# Nanobody designs against a gammaproteobacterial PIN domain protein

## The starting interface

The starting design is a 115-residue nanobody (VHH) that meets its target, a PIN domain-containing protein from Gammaproteobacteria, with both its CDR loops and its framework. Every structure and binding outcome here comes from computation, and nothing has been measured.

Target: MILVDTAIWVNHLHQRNEELSALLDNDAILIHPFVIGELACGSLRHRRRVLTGLHEIPSIDMVSNRGVMDFIERNALFSVGIGWIDAHLLAATARTEGCQLWTRDKRLQFQAERLNISHSCVYA

Starting design: QVQLQESGGGLVQAGGSLRLSCAASGSITSIYRDTWYRQAPGKQREWVATMLDGGRTIYASSVEGRFTLSRDNAKNTVYLQMNSLKPEDTAVYYCNLTQGRRNYWGQGTQVTVSS

In silico complex, binder last:
Amino acid sequence: MILVDTAIWVNHLHQRNEELSALLDNDAILIHPFVIGELACGSLRHRRRVLTGLHEIPSIDMVSNRGVMDFIERNALFSVGIGWIDAHLLAATARTEGCQLWTRDKRLQFQAERLNISHSCVYA
Amino acid sequence: QVQLQESGGGLVQAGGSLRLSCAASGSITSIYRDTWYRQAPGKQREWVATMLDGGRTIYASSVEGRFTLSRDNAKNTVYLQMNSLKPEDTAVYYCNLTQGRRNYWGQGTQVTVSS
Repeated sequence: MILVDTAIWVNHLHQRNEELSALLDNDAILIHPFVIGELACGSLRHRRRVLTGLHEIPSIDMVSNRGVMDFIERNALFSVGIGWIDAHLLAATARTEGCQLWTRDKRLQFQAERLNISHSCVYA
Repeated sequence: QVQLQESGGGLVQAGGSLRLSCAASGSITSIYRDTWYRQAPGKQREWVATMLDGGRTIYASSVEGRFTLSRDNAKNTVYLQMNSLKPEDTAVYYCNLTQGRRNYWGQGTQVTVSS
């Protein structure tokens, strides 16, 4: 399973990502409720259709706010340039067996790689 | 640990065929995902095809009907059969294997299709 961050969703909604589309069609994608919330705060073409479609995607099991606070401390995720929602994505991915986080944010990707939960890491 | 070796690249005329291999060695389980990407000079890496954990195959629209994924479990090898090759298929092809949460990459194999 692959959890997809907000930025990849934003790009996909502007210009279709064939890999994401194919993975969605084959039930390989999970969505985080906070990612839906972030998308809902943006400018969405066909807003009602998009939000309805996002809610049809299987949701990842969330980690509680307290659980994410503990996760940040255990994994030294403070002062590394990631935000609260990023920490939620990392924690939910880490607790879900066989799940990887797909992101293009270099700082978030570095933490996902260090935690061994990153999707599609290309080494230069 | 898993190591990947891509092979089967080369020079071929348009309309020709090649078969790429992604041979995996090391601690292989029976449950893994194999993905092919390609990158032409000066372009972004492009998704080509994926074999999902259950053996189902999915393809980018640019290669669907021409490229076919298959797996030989006895050899831990995934094959990409490339038929009806076009000059625009010219790229370095990379195999990505995902097992559990770990990603493994080969060094790539060059495919060149002349007109």

Numbering is sequential along each chain and follows no antibody scheme. Target residues are always labelled as such; all others are the binder's.

Along a target helix, framework W47 packs on target E18, E19 and A22, while Y37 and S61 hydrogen-bond to target E19 and E18, respectively. CDR2 continues along this helix to target N26. R33 in CDR1 reaches strand residues I2 and Q100 of the target. In CDR3, R101 and N103 bond to target backbone, and framework R45 and W105 lie against the target's C-terminal stretch.

Each design is built from and compared with the reference, meaning the best design so far.

## The CDR2 and CDR3 contacts

The first design is R56→K/T98→V/R102→I. R56 in CDR2 hydrogen-bonds to target N26. In CDR3, T98 grazes target Q100, and R102 grazes target Q100 and N116. Grafting these substitutions onto the starting design improves its predicted grip, and the result becomes the reference. K56 keeps the bond and also packs on target N26, V98 packs on target Q100, and I102 on target N116. R33 gains a bond to target H119, and R101 one to the backbone of target T93. Branched nonpolar side chains may seat CDR3 more snugly, though the credit cannot be divided.

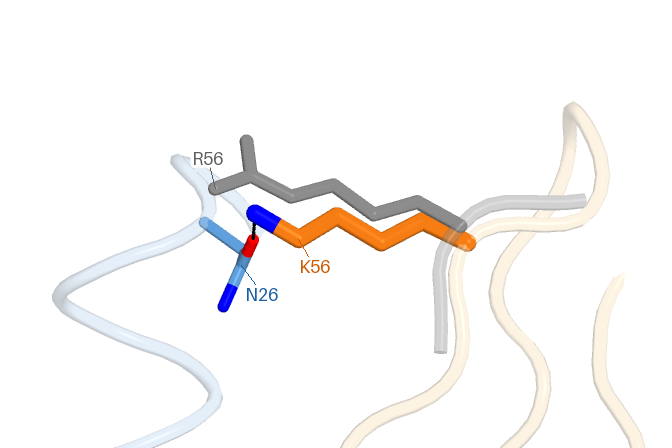
R56→K beside target N26, with the old side chain gray, the new one orange and target residues blue. Only one of the repeated predictions is pictured each time, with dashes for its possible hydrogen bonds; only those that persist from model to model count as bonds in the text.

R101→G/N103→L alters two polar CDR3 residues. R101 bonds to the backbone of target T93, A94 and T96, and N103 to target Q100 and the backbone of target S118. Within the binder, this change decreases predicted affinity. Neither new residue holds a steady contact, and R33 loses target H119. Glycine has no side chain and leucine's cannot hydrogen-bond, which probably leaves the loop poorly attached.

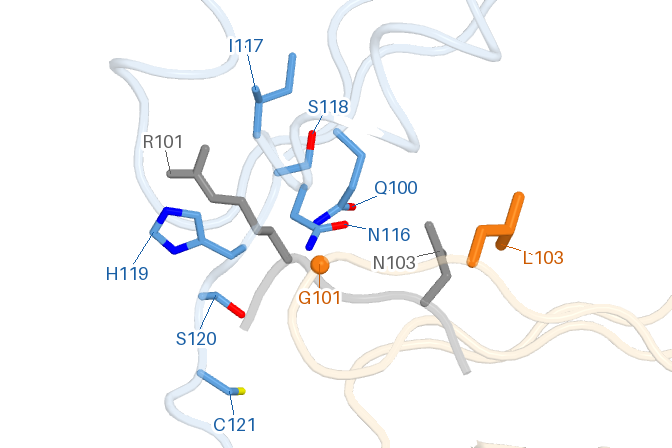
R101→G/N103→L with target Q100 and N116 through C121.

In Y32→T/I58→R, the original Y32 in CDR1 has no steady contact, and I58 in CDR2 packs on target A22. Bearing these substitutions, the binder is predicted to bind more strongly, and it becomes the reference. T32 stays off the target. R58 keeps the packing and reaches target D25, forming a salt bridge, while K56 loses its hold on target N26. The charge pair is a plausible contributor, but it arrives together with T32.

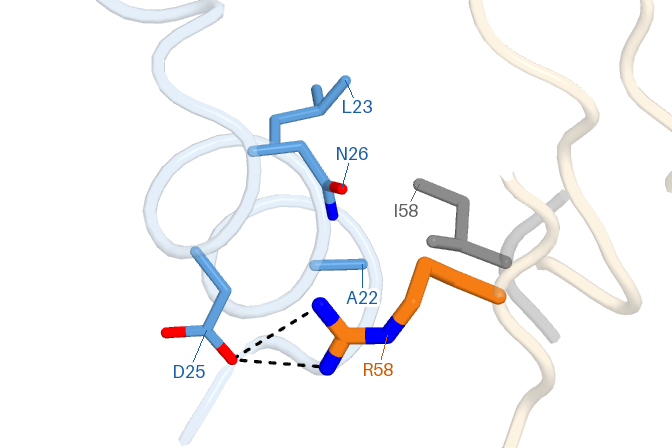
I58→R with target A22, L23, D25 and N26.

## R33 and the surrounding loops

R33→N/L52→F/N96→Y/R101→Y touches all three CDRs. R33 packs on target I2 and bonds to target Q100 and H119, L52 packs on target N26, and N96 has no steady contact. R101 bonds to target backbone and packs on target G98, C99 and I117. Carrying these substitutions, the binder is predicted to be far weaker than the reference. The model cannot place it reliably, so its contacts are unknown. Removing both well-connected arginines is the likeliest cause, and little can be inferred about F52 or Y96.

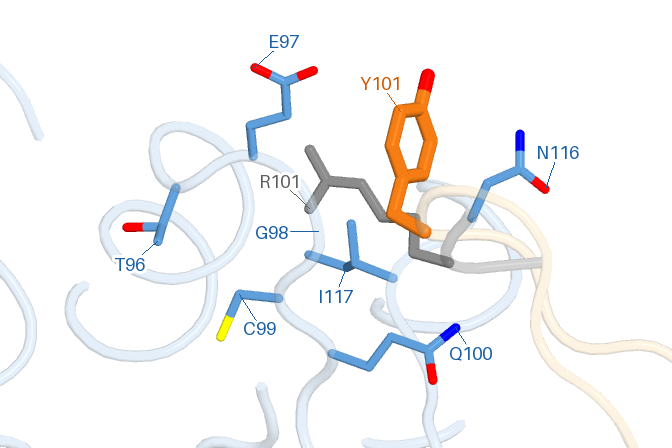
R101→Y with target T96 through Q100, N116 and I117.

R33→S/K56→H/V98→E/R101→Q replaces the same arginines, along with K56 and V98, which now only brush target N26 and Q100, respectively. Predicted binding drops steeply, again without a dependable arrangement of the complex. Serine is probably too short to cover the contacts of R33, and the design also trades away considerable positive charge, but no single cause can be isolated.

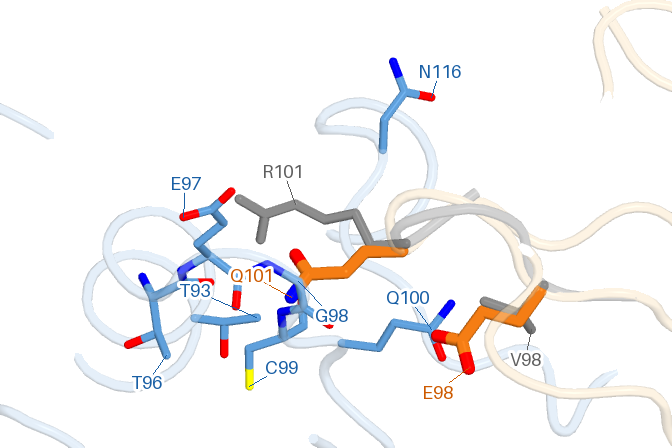
R101→Q/V98→E laid onto the earlier design's pose, near target T93, T96 through Q100 and N116.

R33→L/L52→M/R58→N/N96→T leaves R101 in place. It changes the link from R33 to the target strands, L52 on target N26, the R58 bridge to target D25, and the non-contacting N96. Grafting it onto the reference loosens the predicted grip. L33 only skims target I2, L23 and H119. M52 still packs on target N26, N58 trades the bridge for a bond to that same residue, and T96 stays clear. R101 loses its packing on target C99. The missing polar contacts at 33 and 58 may both matter.

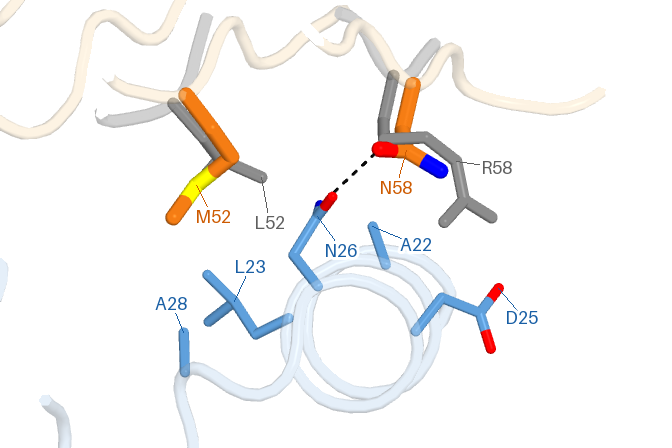
R58→N/L52→M with target A22, L23, D25, N26 and A28.

R33→W/L52→Y/N103→S puts aromatics where R33 meets target I2, Q100 and H119 and where L52 meets target N26, and shortens N103, which bonds to the backbone of target S118. The change decreases the binder's computed affinity. W33 keeps only the packing on target I2, and S103 bonds to target Q100 instead of the backbone. R101 again loses target C99. Y52 extends its packing to target L23, but this apparently cannot offset the lost hydrogen bonds.

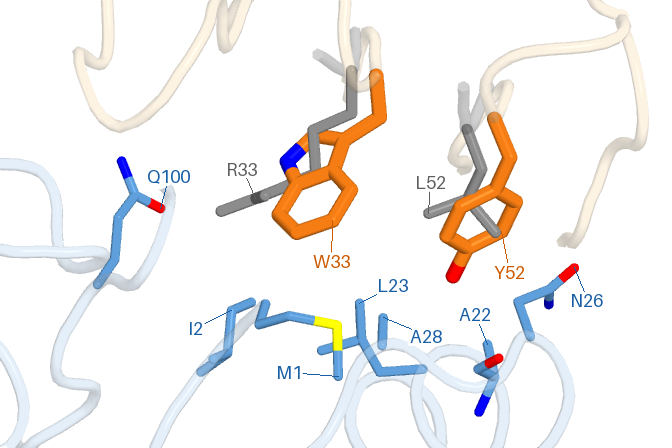
R33→W/L52→Y with target M1, I2, A22, L23, N26, A28 and Q100.

R33→A/R101→N changes only the two arginines, one contacting target I2, Q100 and H119, the other the backbone around target T93 to Q100. Bearing this pair, the binder is expected to bind far less strongly, and no trustworthy pose emerges. With nothing else altered, the loss belongs to these two positions, where the short replacements presumably lack the necessary reach.

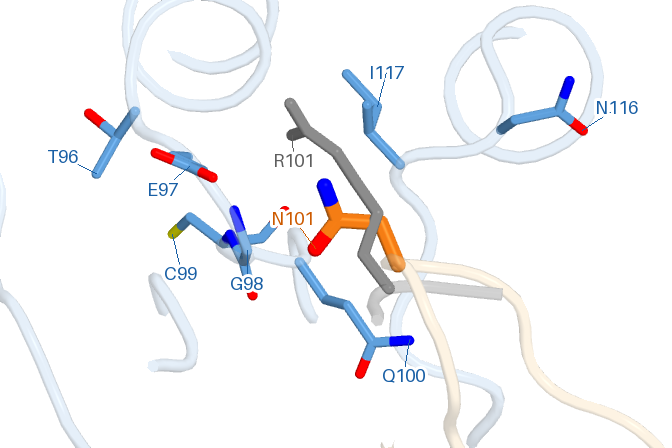
R101→N laid onto the earlier design's pose, near target T96 through Q100, N116 and I117.

## The helix edge and the CDR3 loop

T32→R/R58→I/I102→R alters the non-contacting T32 and restores two starting residues, replacing R58 on target A22 and D25 and I102 on target N116. Carrying it, the binder is predicted to be weaker than the reference. R32 finds no steady partner, I58 keeps only target A22, and R102 grazes target Q100 and N116. K56 regains target N26, but R101 loses its bond to target T93 and its packing on target G98 and C99. A less well seated CDR3 may matter alongside the lost bridge.

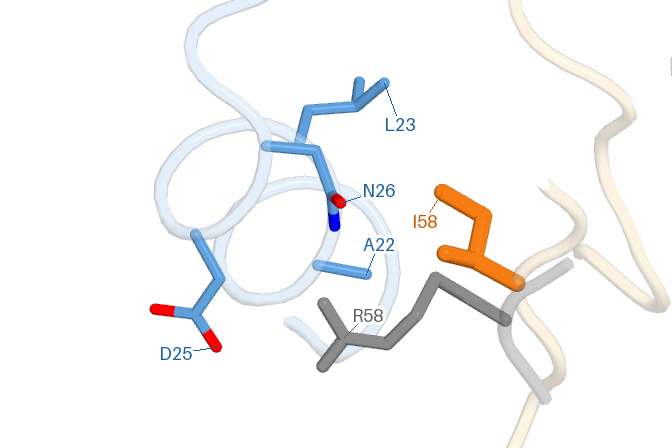
R58→I with target A22, L23, D25 and N26.

In L52→G/K56→R/R101→S, the outgoing L52 packs on target N26, K56 brushes it, and R101 holds the target backbone. Modelled binding falls sharply. G52 hardly reaches target N26, though R56 packs on target D25 and N26. S101 contacts only target E97, R33 loses its bonds to target Q100 and H119, and W105 leaves target S120. These distant losses suggest that the whole binder shifts once the side chains at 52 and 101 are cut back.

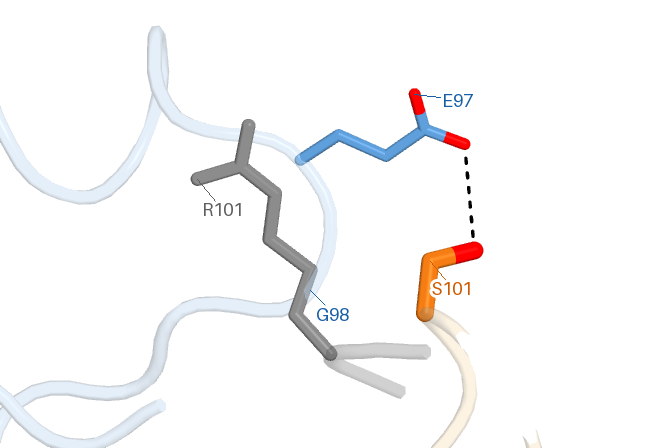
R101→S with target E97 and G98, the old binder laid onto the new pose.

D53→P/R58→I/G100→N/I102→R again replaces R58 on target A22 and D25 and I102 on target N116. D53 has no steady contact, and G100 brushes target G98. Grafting this set onto the reference leaves its predicted grip about the same, and the reference stays. P53 and N100 sit off the target, I58 packs on target A22, and R102 on target N116. K56 recovers target N26, while R101 loses target I117. The salt bridge and I102 therefore seem dispensable in some settings. The contacts do not settle why the same reversions fare differently alongside R32.

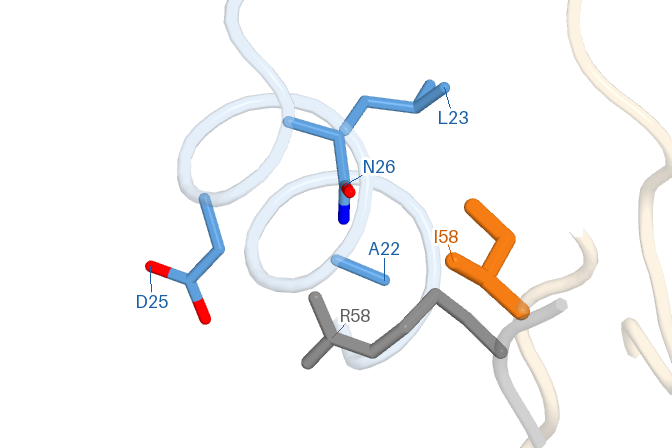
R58→I, from the design containing P53, with target A22, L23, D25 and N26.

L52→V/V98→P/N103→D changes L52 on target N26, V98 lightly touching target Q100, and N103 on the backbone of target S118. The change greatly decreases predicted affinity. V52 and P98 keep similar contacts, while D103 bonds to target Q100 and the backbone of target S120. K56 gains a backbone bond to target N26, and R33 loses target H119. These shifts hardly explain so large a loss; proline may distort CDR3, or the new negative charge may be poorly accommodated.

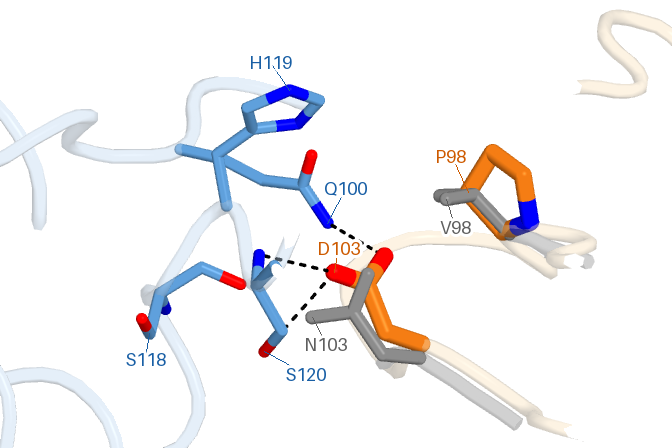
N103→D/V98→P with target Q100, S118, H119 and S120.

R101→Q/I102→V changes the arginine holding the target backbone and trims its neighbour on target N116. Bearing these substitutions, the binder is predicted to bind less strongly. Q101 preserves much of the network, bonding to the backbone of target T93, T96 and C99 and keeping the packing, but it misses target A94. V102 only grazes target Q100 and N116. A neutral amide may hold backbone carbonyls less firmly than arginine's charged group, although the smaller valine could also contribute.

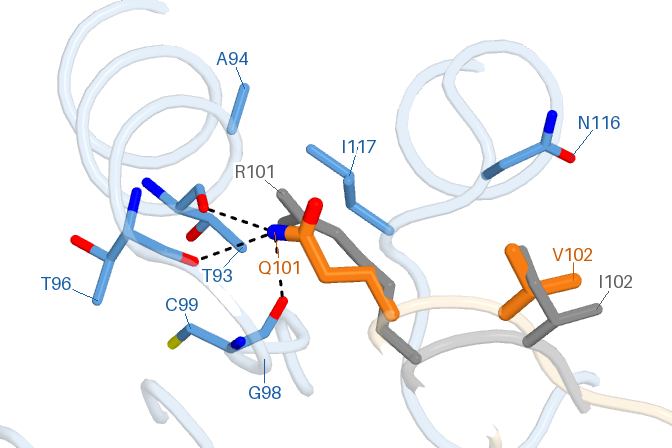
R101→Q/I102→V with target T93, A94, T96, G98, C99, N116 and I117.

G100→T/I102→P/N103→T works around R101, where G100 brushes target G98, I102 packs on target N116, and N103 bonds to the backbone of target S118. Carrying it, the binder is expected to be far weaker than the reference. T100 packs on target E97, P102 still meets target N116, and T103 keeps the backbone bond and adds target Q100. Yet R101 loses its packing on target G98 and C99 and its own backbone bond to target Q100. Stiffer neighbours probably pull the arginine out of position.

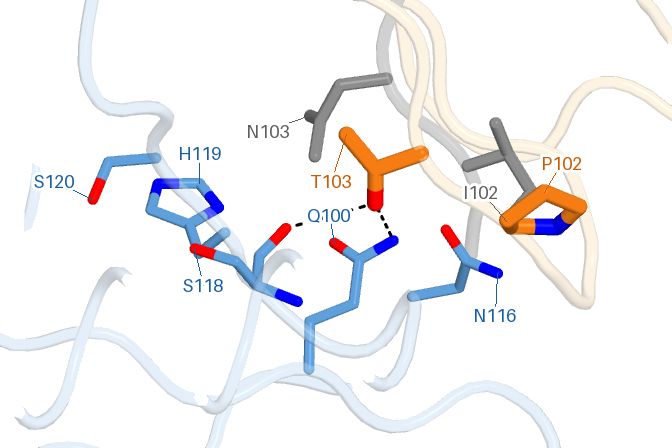
N103→T/I102→P with target Q100, N116, S118, H119 and S120.

R33→S/R58→S/R101→F/N103→S replaces polar contacts across the site: R33 with target Q100 and H119, R58 with target D25, and R101 and N103 with target backbone. Predicted binding drops heavily, and the model finds no convincing placement. Phenylalanine's ring cannot donate the hydrogen bonds of R101, and the serines offer little reach. The result matches the other designs lacking both R33 and R101.

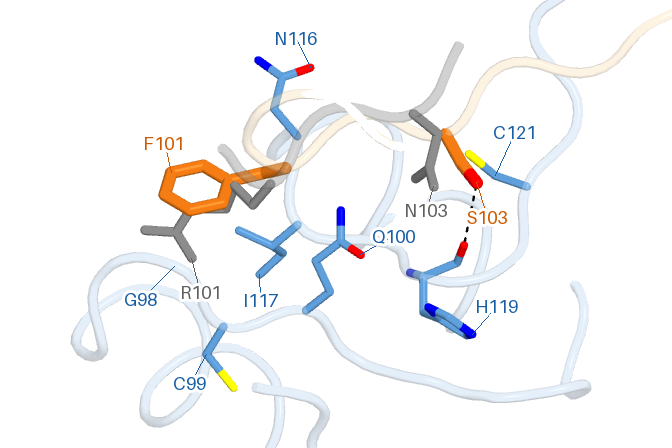
R101→F/N103→S with target G98, C99, Q100, N116, I117, H119 and C121.

## CDR2 against target L23 and N26

In I28→V/S30→N/L52→F/D53→A, only L52 starts with a steady contact, on target N26. I28 and S30 lie in CDR1 and D53 in CDR2. Grafting these substitutions onto the reference improves its predicted grip, and this design becomes the new reference. F52 packs on target L23 as well as N26, while the other new residues remain off the target. The ring probably helps by covering a nonpolar side chain that leucine misses, though indirect effects from the others are possible.

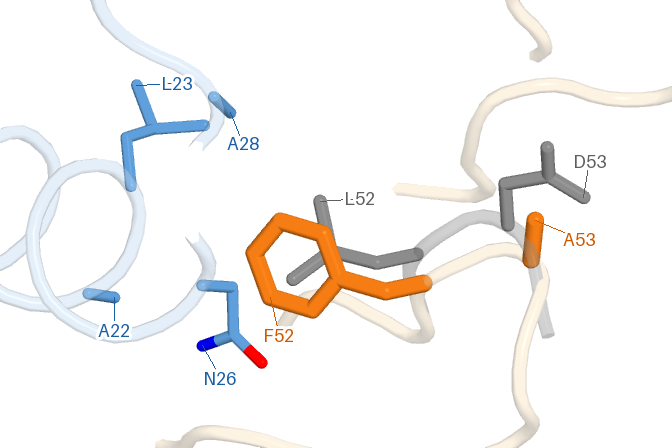
L52→F/D53→A with target A22, L23, N26 and A28.

F52→L/R58→Y replaces that ring on target L23 and N26, along with R58, which in this reference packs on target A22 without a steady salt bridge. The change decreases the binder's modelled affinity. L52 keeps only target N26. Y58 packs on target A22 and N26 and bonds to the latter, but apparently does not make up for uncovering target L23.

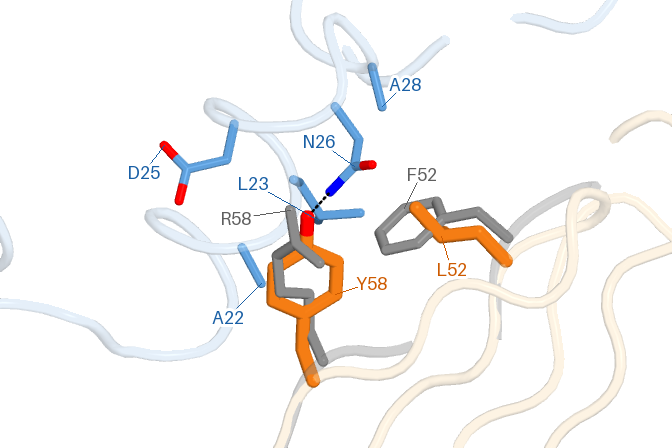
R58→Y/F52→L with target A22, L23, D25, N26 and A28.

F52→L/I102→R pairs the same reversion with a change to I102, now only grazing target Q100 and N116. Bearing it, the binder is predicted to bind less strongly. L52 again misses target L23, and R102 just brushes target Q100. N103 gains a bond to the backbone of target S120, while R101 loses target T93. Both reversions to L52 fare worse with different partners, which supports a role for the ring without isolating it.

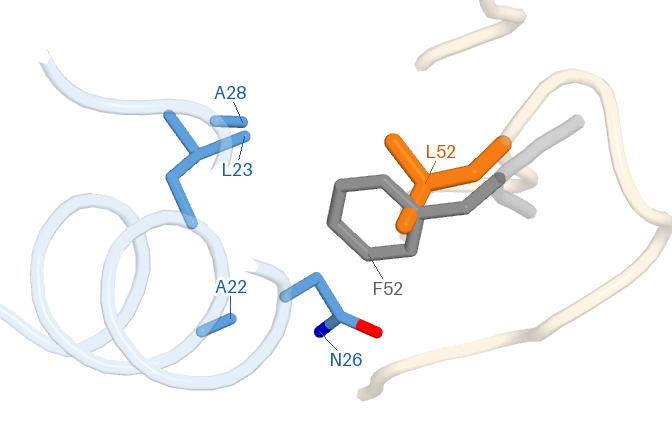
F52→L with target A22, L23, N26 and A28.

## The resulting complex

The best design overall is the one that introduces I28→V/S30→N/L52→F/D53→A, retaining R56→K/T98→V/R102→I and Y32→T/I58→R. It is predicted to bind far better than the start, with a confidently modelled interface.

Final design: QVQLQESGGGLVQAGGSLRLSCAASGSVTNITRDTWYRQAPGKQREWVATMFAGGKTRYASSVEGRFTLSRDNAKNTVYLQMNSLKPEDTAVYYCNLVQGRINYWGQGTQVTVSS

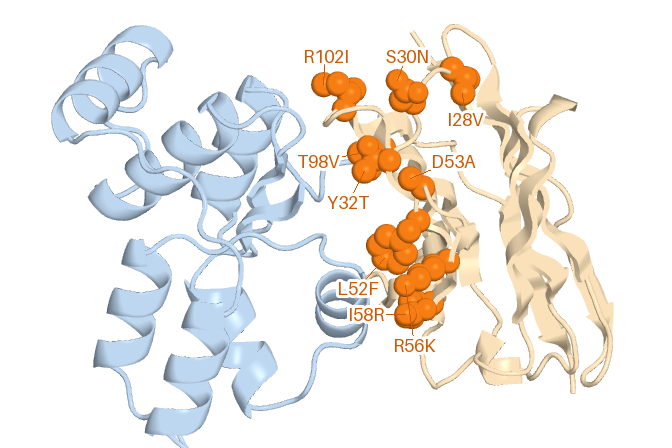
The whole final complex, with the target pale blue, the binder pale orange and side chains that differ from the start as orange spheres.

## What the target wants

The predictions favor long, positively charged hydrogen-bond donors at 33 and 101. R101 engages the backbone of target T93, A94, T96 and C99, while R33 spans target I2, Q100 and H119. Every design replacing either fares worse, though neither is changed alone, and replacing both leaves no reliable pose. They also favor keeping N103 against target Q100 and the backbone of target S118.

On the helix, they favor phenylalanine at 52 to cover target L23 and N26. Arginine at 58 packs on target A22, but its bridge to target D25 appears optional. Framework Y37, W47 and S61 hold target E18, E19 and A22, and R45 packs on target Y123; alternatives there are untested.

In CDR3, V98 and I102 are reasonable choices, though their individual value is uncertain. The predictions argue against proline at 98 or 102, short or aromatic replacements for R33 and R101, and any new contact gained at the cost of seating those two arginines.